# Design review: a minibinder for holo-acyl carrier protein synthase

The starting design was an 83-residue helical minibinder that laid its first two helices against holo-acyl carrier protein synthase from Malacoplasma penetrans. All structures and binding changes here were computed, not measured, with outcomes reflecting how a structure prediction rated each variant's interface.

Target sequence: MNYKMEKTINKPNFNIGIDVTKIDYFVNKSDKFIKRLLTDNEYNQYLKIDNNLKPRFLASRWALKEATFKAINEFHKIFFINIEFIKNDNNSYTCTTFKNVKVSISYDGNQVFATAIYLN

Starting binder: GKEEKENKLVNLLYGVYMRYFPDEKGILPDLIDAVLNVDIDNPDEIAELASKMSPREREIFAVFLALAIAISSSDDDDRRRRR

Backbone model:
């Protein structure tokens, strides 16, 4: 008979999310759409971006928010639009809403790829 | 307030879209934008937007409009002002 202690097998308390989107999906969006997608802090960053790069900004935030939402949604009740990101000087991204979320993003032409790992 | 209703609407549209139309992600931003800006009490504006859509896009747009109407009428603030 096997001894059954409650092994805390460290179930990895992590989830993964991924999202792919296209920059062209985010051209010519209204100010109302943009203000609903972005947090106030992200909107302030958006206003500083060159106009030709604004669709990429929106696509990157959408992809990061969707990827993160997929990683965290069984643990947290939050609207995906309220998950906030800051781009760091080294071009990495930090999720300010959840300190235990790490993300990465990649671009290939018109496509944006985002990954998120939730480390509970 | 109005921003809270709009945030609730966007989240609801996203959830419905991902549940029922997950393979058609490319049209979701455009449909959200259209629904946020259309006057739901103006049938001519609705018909004009719909006339530019494929039959599939119209199906999703109709669902999105119904949700927007439901959220728009879900609380009593306008009732107090009418009386």
């Amino acid at each position: 008979m096997n001894y059954k202690m409650e092994k805390t097998i460290n179930k990895p308390n992590f989830n993964i999310g991924i999202d792919v989107t296209k920059i062209d999906y985010f051209v010519n969006k209204s100010d109302k759409f943009i203000k609903r997608l972005l947090t106030d802090n992200e909107y302030n960053q958006y206003l500083k971006i060159d106009n030709n790069l604004k669709p990429r900004f929106l696509a990157s935030r959408w992809a990061l928010k969707e990827a993160t939402f997929k990683a965290i949604n069984e643990f947290h009740k939050i609207f995906f639009i309220n998950i906030e990101f800051i781009k760091n000087d080294n071009n990495s991204y930090t999720c300010t809403t959840f300190k235990n979320v790490k993300v990465s993003i990649s671009y290939d032409g018109n496509q944006v790829f985002a990954t998120a790992i939730y480390l509970n | 307030g109005k921003e809270e209703k709009e945030n609730k609407l966007v989240n609801l549209l996203y959830g419905v879209y991902m549940r029922y139309f997950p393979d058609e992600k490319g049209i979701l931003p455009d449909l959200i934008d259209a629904v946020l800006n259309v006057d739901i009490d103006n049938p001519d504006e609705i018909a004009e937007l719909a006339s530019k859509m494929s039959p599939r896009e119209r199906e999703i747009f109709a669902v999105f409009l119904a949700l927007a109407i439901a959220i728009s009428s879900s609380d009593d603030d306008d009732r107090r002002r009418r009386r």

On binder helix 1, Glu6 formed salt bridges with target Lys32 and Arg36, while Tyr14 lay against target Glu66, Phe69 and Phe80. On helix 2, Lys25 paired with target Asp19 and Glu66, and Leu28, Pro29, Ile32 and Leu36 covered an aromatic patch formed by the target's Phe26, Phe33 and Trp62.

Replacements always refer to the binder. Each mutant was built on and compared with the reference, the best design up to that point.

## The aromatic patch and its basic rim

Glu6Leu + Pro29Ile came out far ahead in the prediction and became the reference. Proline had touched target Phe26 and Phe33, and isoleucine extended that packing to Tyr25, Lys29 and Trp62. Leu6 gave up the glutamate's salt bridges and found no steady partner. Fuller coverage of the aromatic patch was the likelier source of the gain, although neither replacement was tested alone.

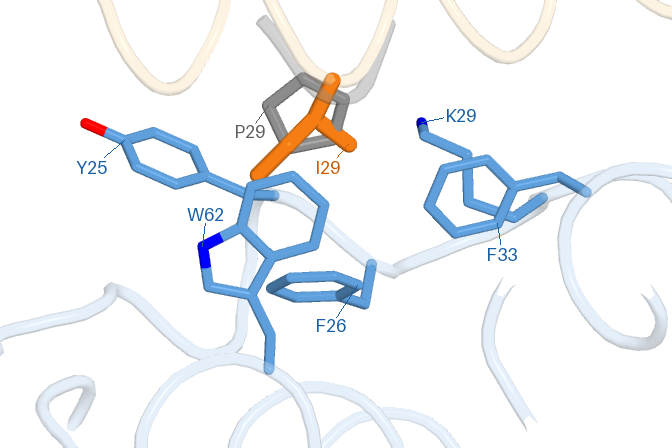
Pro29Ile beside target Tyr25, Phe26, Lys29, Phe33 and Trp62, with the old side chain gray, the new one orange and target residues blue. These views use one predicted model apiece and draw its polar contacts as dashes; the text counts only contacts that most of the models share.

Leu6Glu + Asn7Asp + Ile71Val came out ahead in the prediction, and all three were carried forward. The restored Glu6 again paired with target Lys32 and Arg36. Asp7 turned the asparagine's hydrogen bond with Arg36 into a salt bridge and also lay against target Phe79 and Ile81. Position 71, on helix 4, had no stable target contact in either form, so the acids facing this basic rim seemed the better explanation.

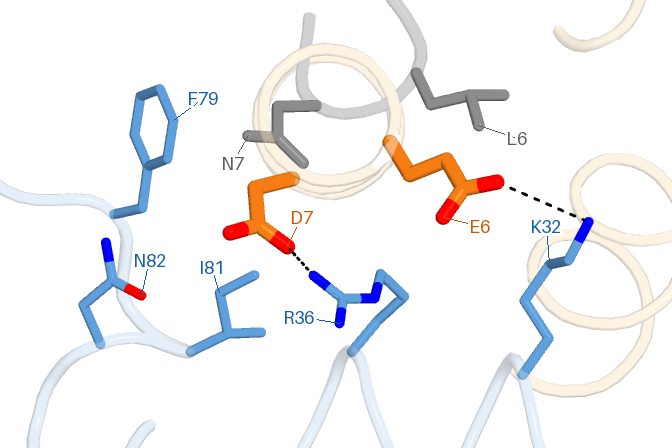
Asn7Asp and Leu6Glu with target Lys32, Arg36, Phe79 and Ile81.

With Ile32Phe + Leu36Ile, the design fell behind in the prediction. The new phenylalanine reached beyond target Phe33 to Arg36, Trp62 and Ile81, but Ile36 lost the leucine's contact with Arg36. Binder Glu3, Glu6 and Asp7 also shed contacts, suggesting that the wider packing came at the expense of helix 1.

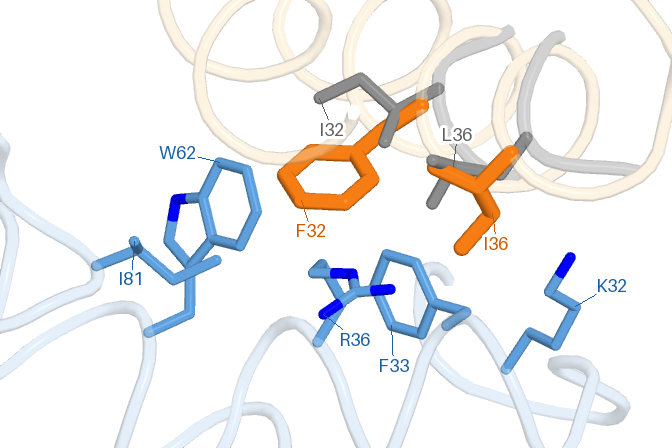
Leu36Ile and Ile32Phe with target Lys32, Phe33, Arg36 and Trp62.

## Around target Glu66 and Trp62

Tyr14Gly + Ile29Leu landed far behind in the prediction. Tyrosine had hydrogen-bonded to target Glu66 and rested against Trp62, Phe69 and Phe80, whereas glycine only grazed Phe80. Leu29 kept all the isoleucine's aromatic partners and lost only target Lys29. The missing ring, along with glycine's tendency to loosen a helix, was the probable cause.

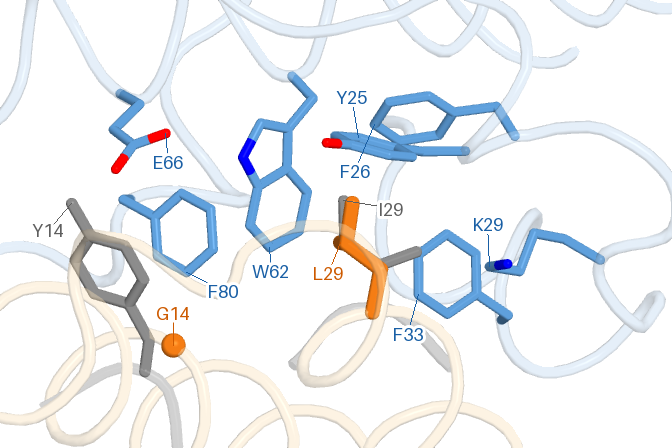
Ile29Leu and Tyr14Gly with target Phe26, Phe33, Trp62, Glu66 and Phe80.

The prediction put Lys25Gln + Ile29Met + Leu36Phe far behind. Glutamine hydrogen-bonded to target Asp19, Thr21 and the Val20 backbone but, being neutral, could not keep the lysine's salt bridges to Asp19 and Glu66. Met29 lost target Tyr25 and Lys29, and Phe36 lost the backbone hydrogen bond to target Lys32. Any of these could have contributed.

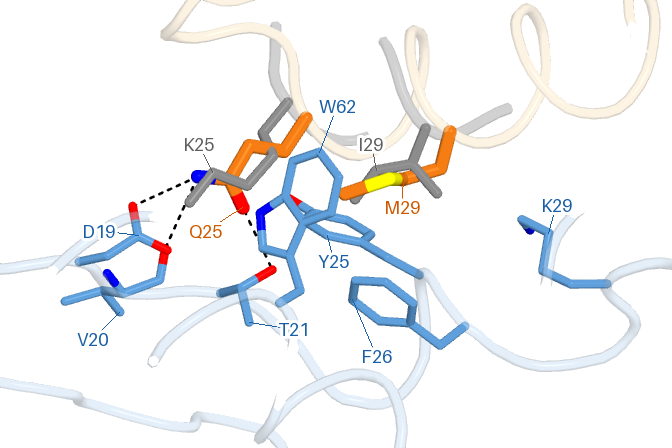
Lys25Gln and Ile29Met with target Asp19, Val20, Thr21, Tyr25 and Trp62.

## The hydrophobic face of helix 2 and its neighbors

Ile32Leu + Leu36Lys + Asn37Tyr came out far behind in the prediction. Leu32 added target Trp62 to its contact with Phe33, but Lys36 left Phe33 and Arg36, touching only Lys32. Tyr37 merely leaned on target Ser30, where asparagine had made a hydrogen bond. A positive charge beside the basic rim was plausibly repelled, and binder Glu3 and Glu6 lost packing there too.

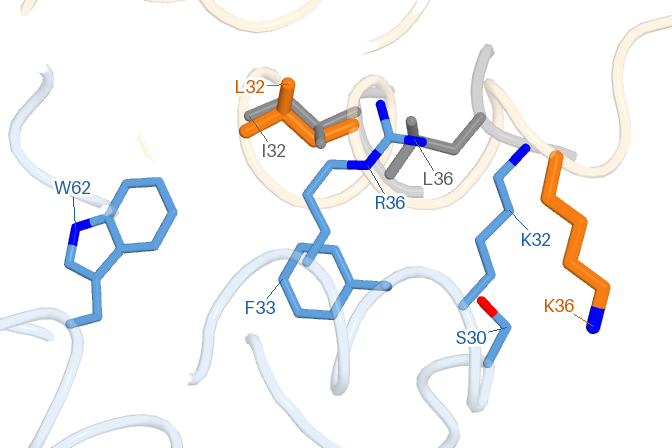
Leu36Lys and Ile32Leu with target Ser30, Lys32, Phe33, Arg36 and Trp62.

Leu28Ala + Ile29Glu + Leu36Ala trailed far behind in the prediction, and the binder could not be placed reliably. The original side chains had covered target Trp62, Phe26, Phe33 and their neighbors. Shortening both leucines and putting a charge against aromatic rings presumably removed much of the hydrophobic fit.

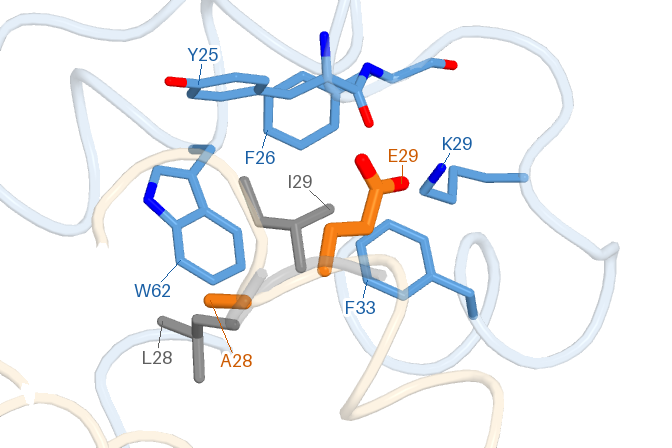
Ile29Glu and Leu28Ala laid onto the earlier design's pose, with target Tyr25, Phe26, Phe33 and Trp62.

## The surroundings of target Arg36

For Glu3Tyr + Asn11Asp + Leu36Ile, the predicted result was far behind the reference. Glu3 had rested on target Arg36, while tyrosine made no lasting contact. Asp11 stayed on target Phe79 and Ile36 kept the leucine's partners, but binder Glu6, Asp7 and Lys8 each lost packing. Helix 1 appeared less well seated, though no single replacement could be blamed.

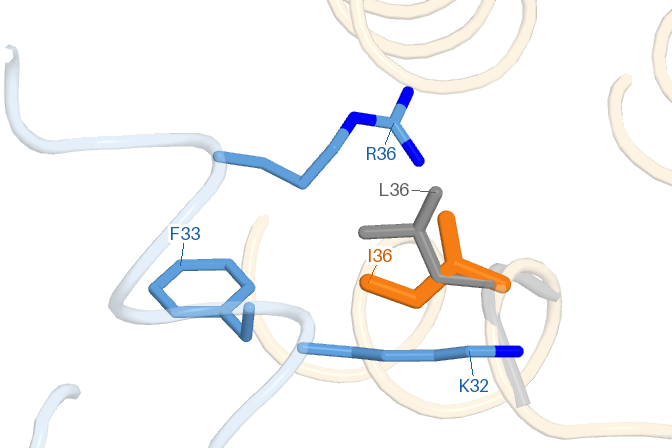
Leu36Ile with target Lys32, Phe33 and Arg36.

Glu3Arg + Leu28Glu + Asp30Trp ended far behind in the prediction, without a trustworthy pose. The replacements reversed a charge beside target Arg36, put an acid where leucine had met target Trp62, and removed the aspartate that paired with target Lys29. Each was a plausible chemical mismatch, but their effects could not be separated.

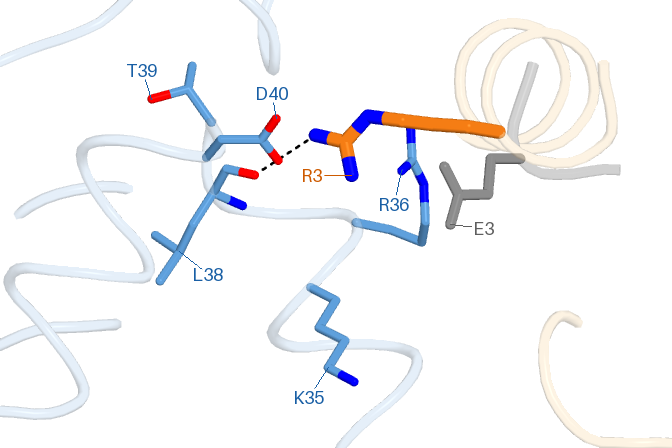
Glu3Arg with target Lys35, Arg36, Leu38, Thr39 and Asp40.

On its own, Leu36Phe came out behind in the prediction. The ring kept the leucine's contacts with target Lys32, Phe33 and Arg36, as well as the backbone hydrogen bond. However, binder Glu6 stopped packing against Lys32 and Arg36, and Asp7 left target Ile81. The larger side chain may have crowded the rim where both binder helices met the target.

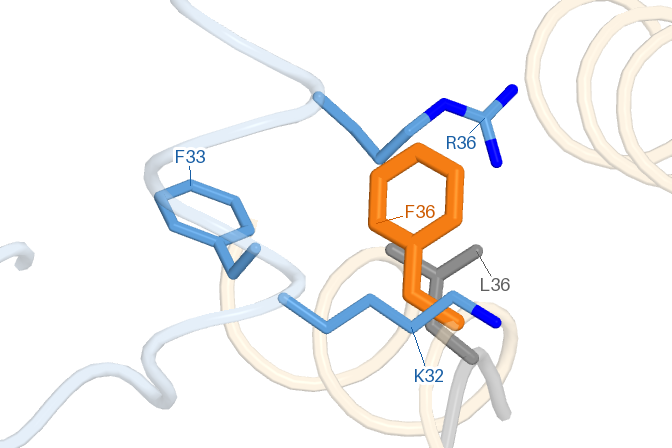
Leu36Phe with target Lys32, Phe33 and Arg36.

Glu3Gln + Asn11Glu + Ile29Met placed far behind in the prediction. Gln3 still touched target Arg36 and Glu11 still touched Phe79, but binder Glu6 and Asp7 lost packing nearby. Methionine again missed target Tyr25 and Lys29. Both the shifted charges on helix 1 and the reduced coverage at position 29 were possible causes.

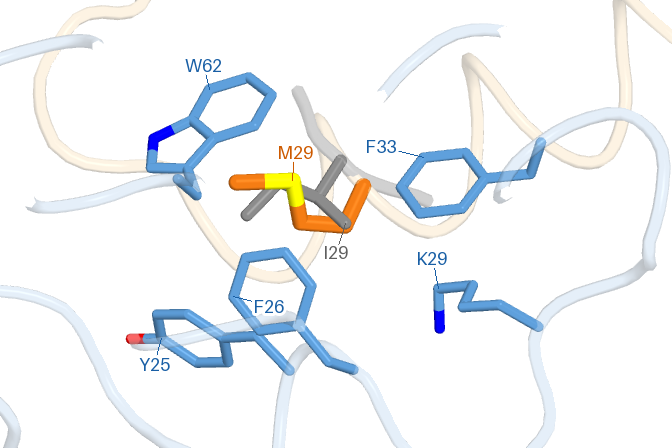
Ile29Met with target Tyr25, Phe26, Lys29, Phe33 and Trp62.

Glu3Asp + Leu28Val + Ile29Leu came out about level in the prediction and was not kept. Asp3 preserved the negative charge and made a backbone hydrogen bond to target Arg36. Val28 no longer held target Trp62, while Leu29 lost Lys29 but retained the aromatic contacts. Binder Tyr17 took over Tyr14's hydrogen bond to target Glu66. These conservative replacements seemed tolerable, at least together.

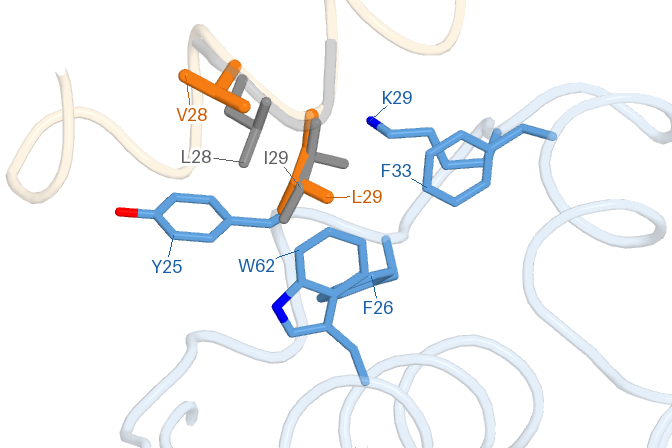
Ile29Leu and Leu28Val with target Tyr25, Phe26, Lys29, Phe33 and Trp62.

## Near target Asp19 and Glu66

Tyr17His moved ahead in the prediction and became the reference. Neither side chain had a steady target contact at this helix 1 position. Elsewhere, binder Ile32 gained target Trp62 and Leu36 lost target Phe33. The contacts did not clearly explain the improvement.

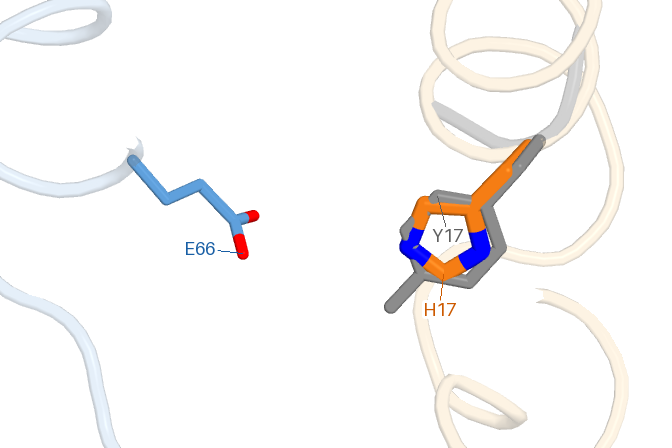
Tyr17His with target Glu66.

Lys25Met + Ile29Leu dropped far behind in the prediction. Methionine kept the lysine's packing against target Tyr25 and Trp62 but lost the salt bridges to Asp19 and Glu66 and the hydrogen bonds to Val20 and Thr21. Leu29 again lost only target Lys29. Since that leucine had appeared in a level mutant, removal of the lysine's charged tip was the more likely cause.

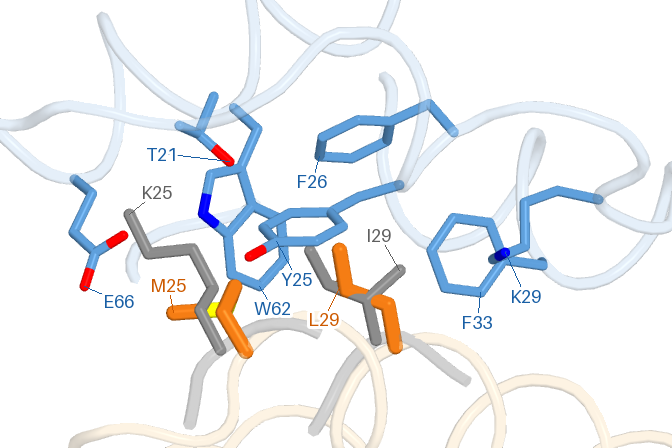
Ile29Leu and Lys25Met with target Thr21, Tyr25, Phe26, Trp62 and Glu66.

## The ends of the binder

Glu3Ser alone left the design behind in the prediction. Serine only brushed target Arg36, against which glutamate had packed. Binder Glu6 also lost packing on Arg36, and Asp7 traded contact with target Ile81 for a hydrogen bond to Asn82. The acid had probably helped hold the start of helix 1 against the basic rim.

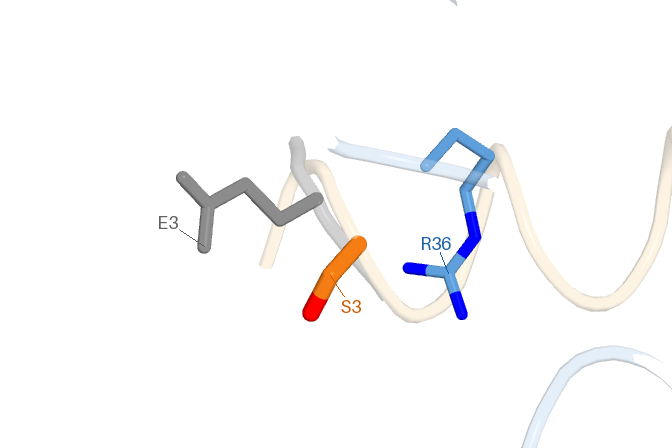
Glu3Ser with target Arg36.

Asp77Glu came out roughly even in the prediction and was not adopted. Neither acid at this loop position made a stable target contact, consistent with the lack of effect.

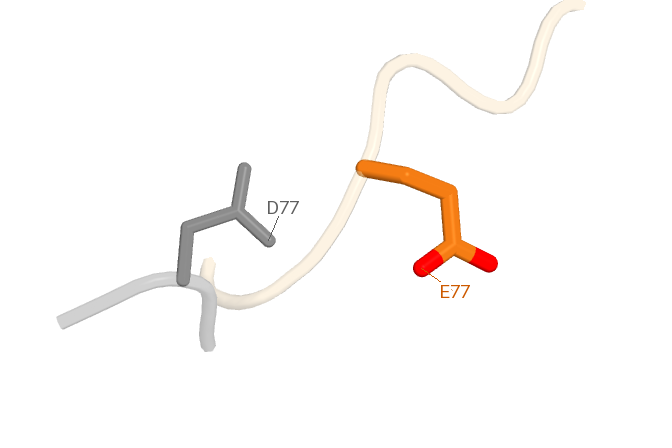
Asp77Glu with the old binder laid onto the new pose, and no target residue close enough to draw.

## What the target favors

The best design was the Tyr17His mutant, which also carried Asn7Asp, Pro29Ile and Ile71Val and had its original Glu6 back. It came out far ahead of the starting design in the prediction, with a confidently modelled interface.

Final binder: GKEEKEDKLVNLLYGVHMRYFPDEKGILIDLIDAVLNVDIDNPDEIAELASKMSPREREIFAVFLALAIAVSSSDDDDRRRRR

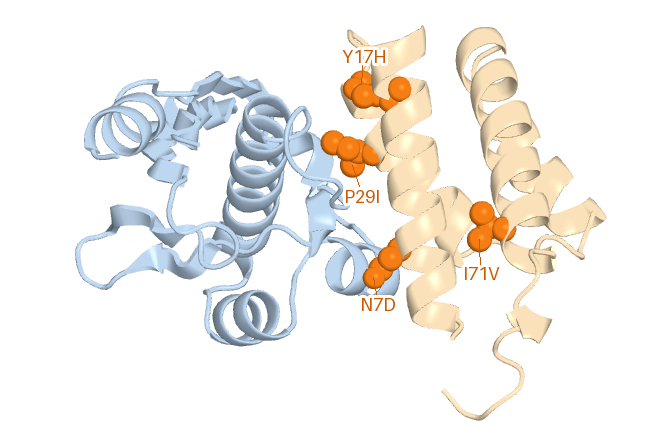
The final complex, with the target pale blue, the binder pale orange and side chains that differ from the start as orange spheres.

The predictions favored a hydrophobic center with matched charges on either side. Binder position 29 suited isoleucine, and apparently leucine, against target Tyr25, Phe26, Phe33 and Trp62, supported by aliphatic residues at 28 and 32 and leucine at 36. Acids at binder positions 3, 6 and 7 suited the target's Lys32 and Arg36 rim. Binder Lys25 supplied the positive charge for target Asp19 and Glu66, and Tyr14 offered a ring for target Phe69 and Phe80. Histidine was preferred to tyrosine at binder position 17, for unclear reasons.

The clearest things to avoid were phenylalanine at binder position 36 and serine at 3, each unfavorable alone. On the weaker evidence of combined replacements, the predictions also argued against neutralizing Lys25, removing the Tyr14 ring, putting methionine at 29, placing charges on the hydrophobic face, or bringing basic residues up to target Arg36.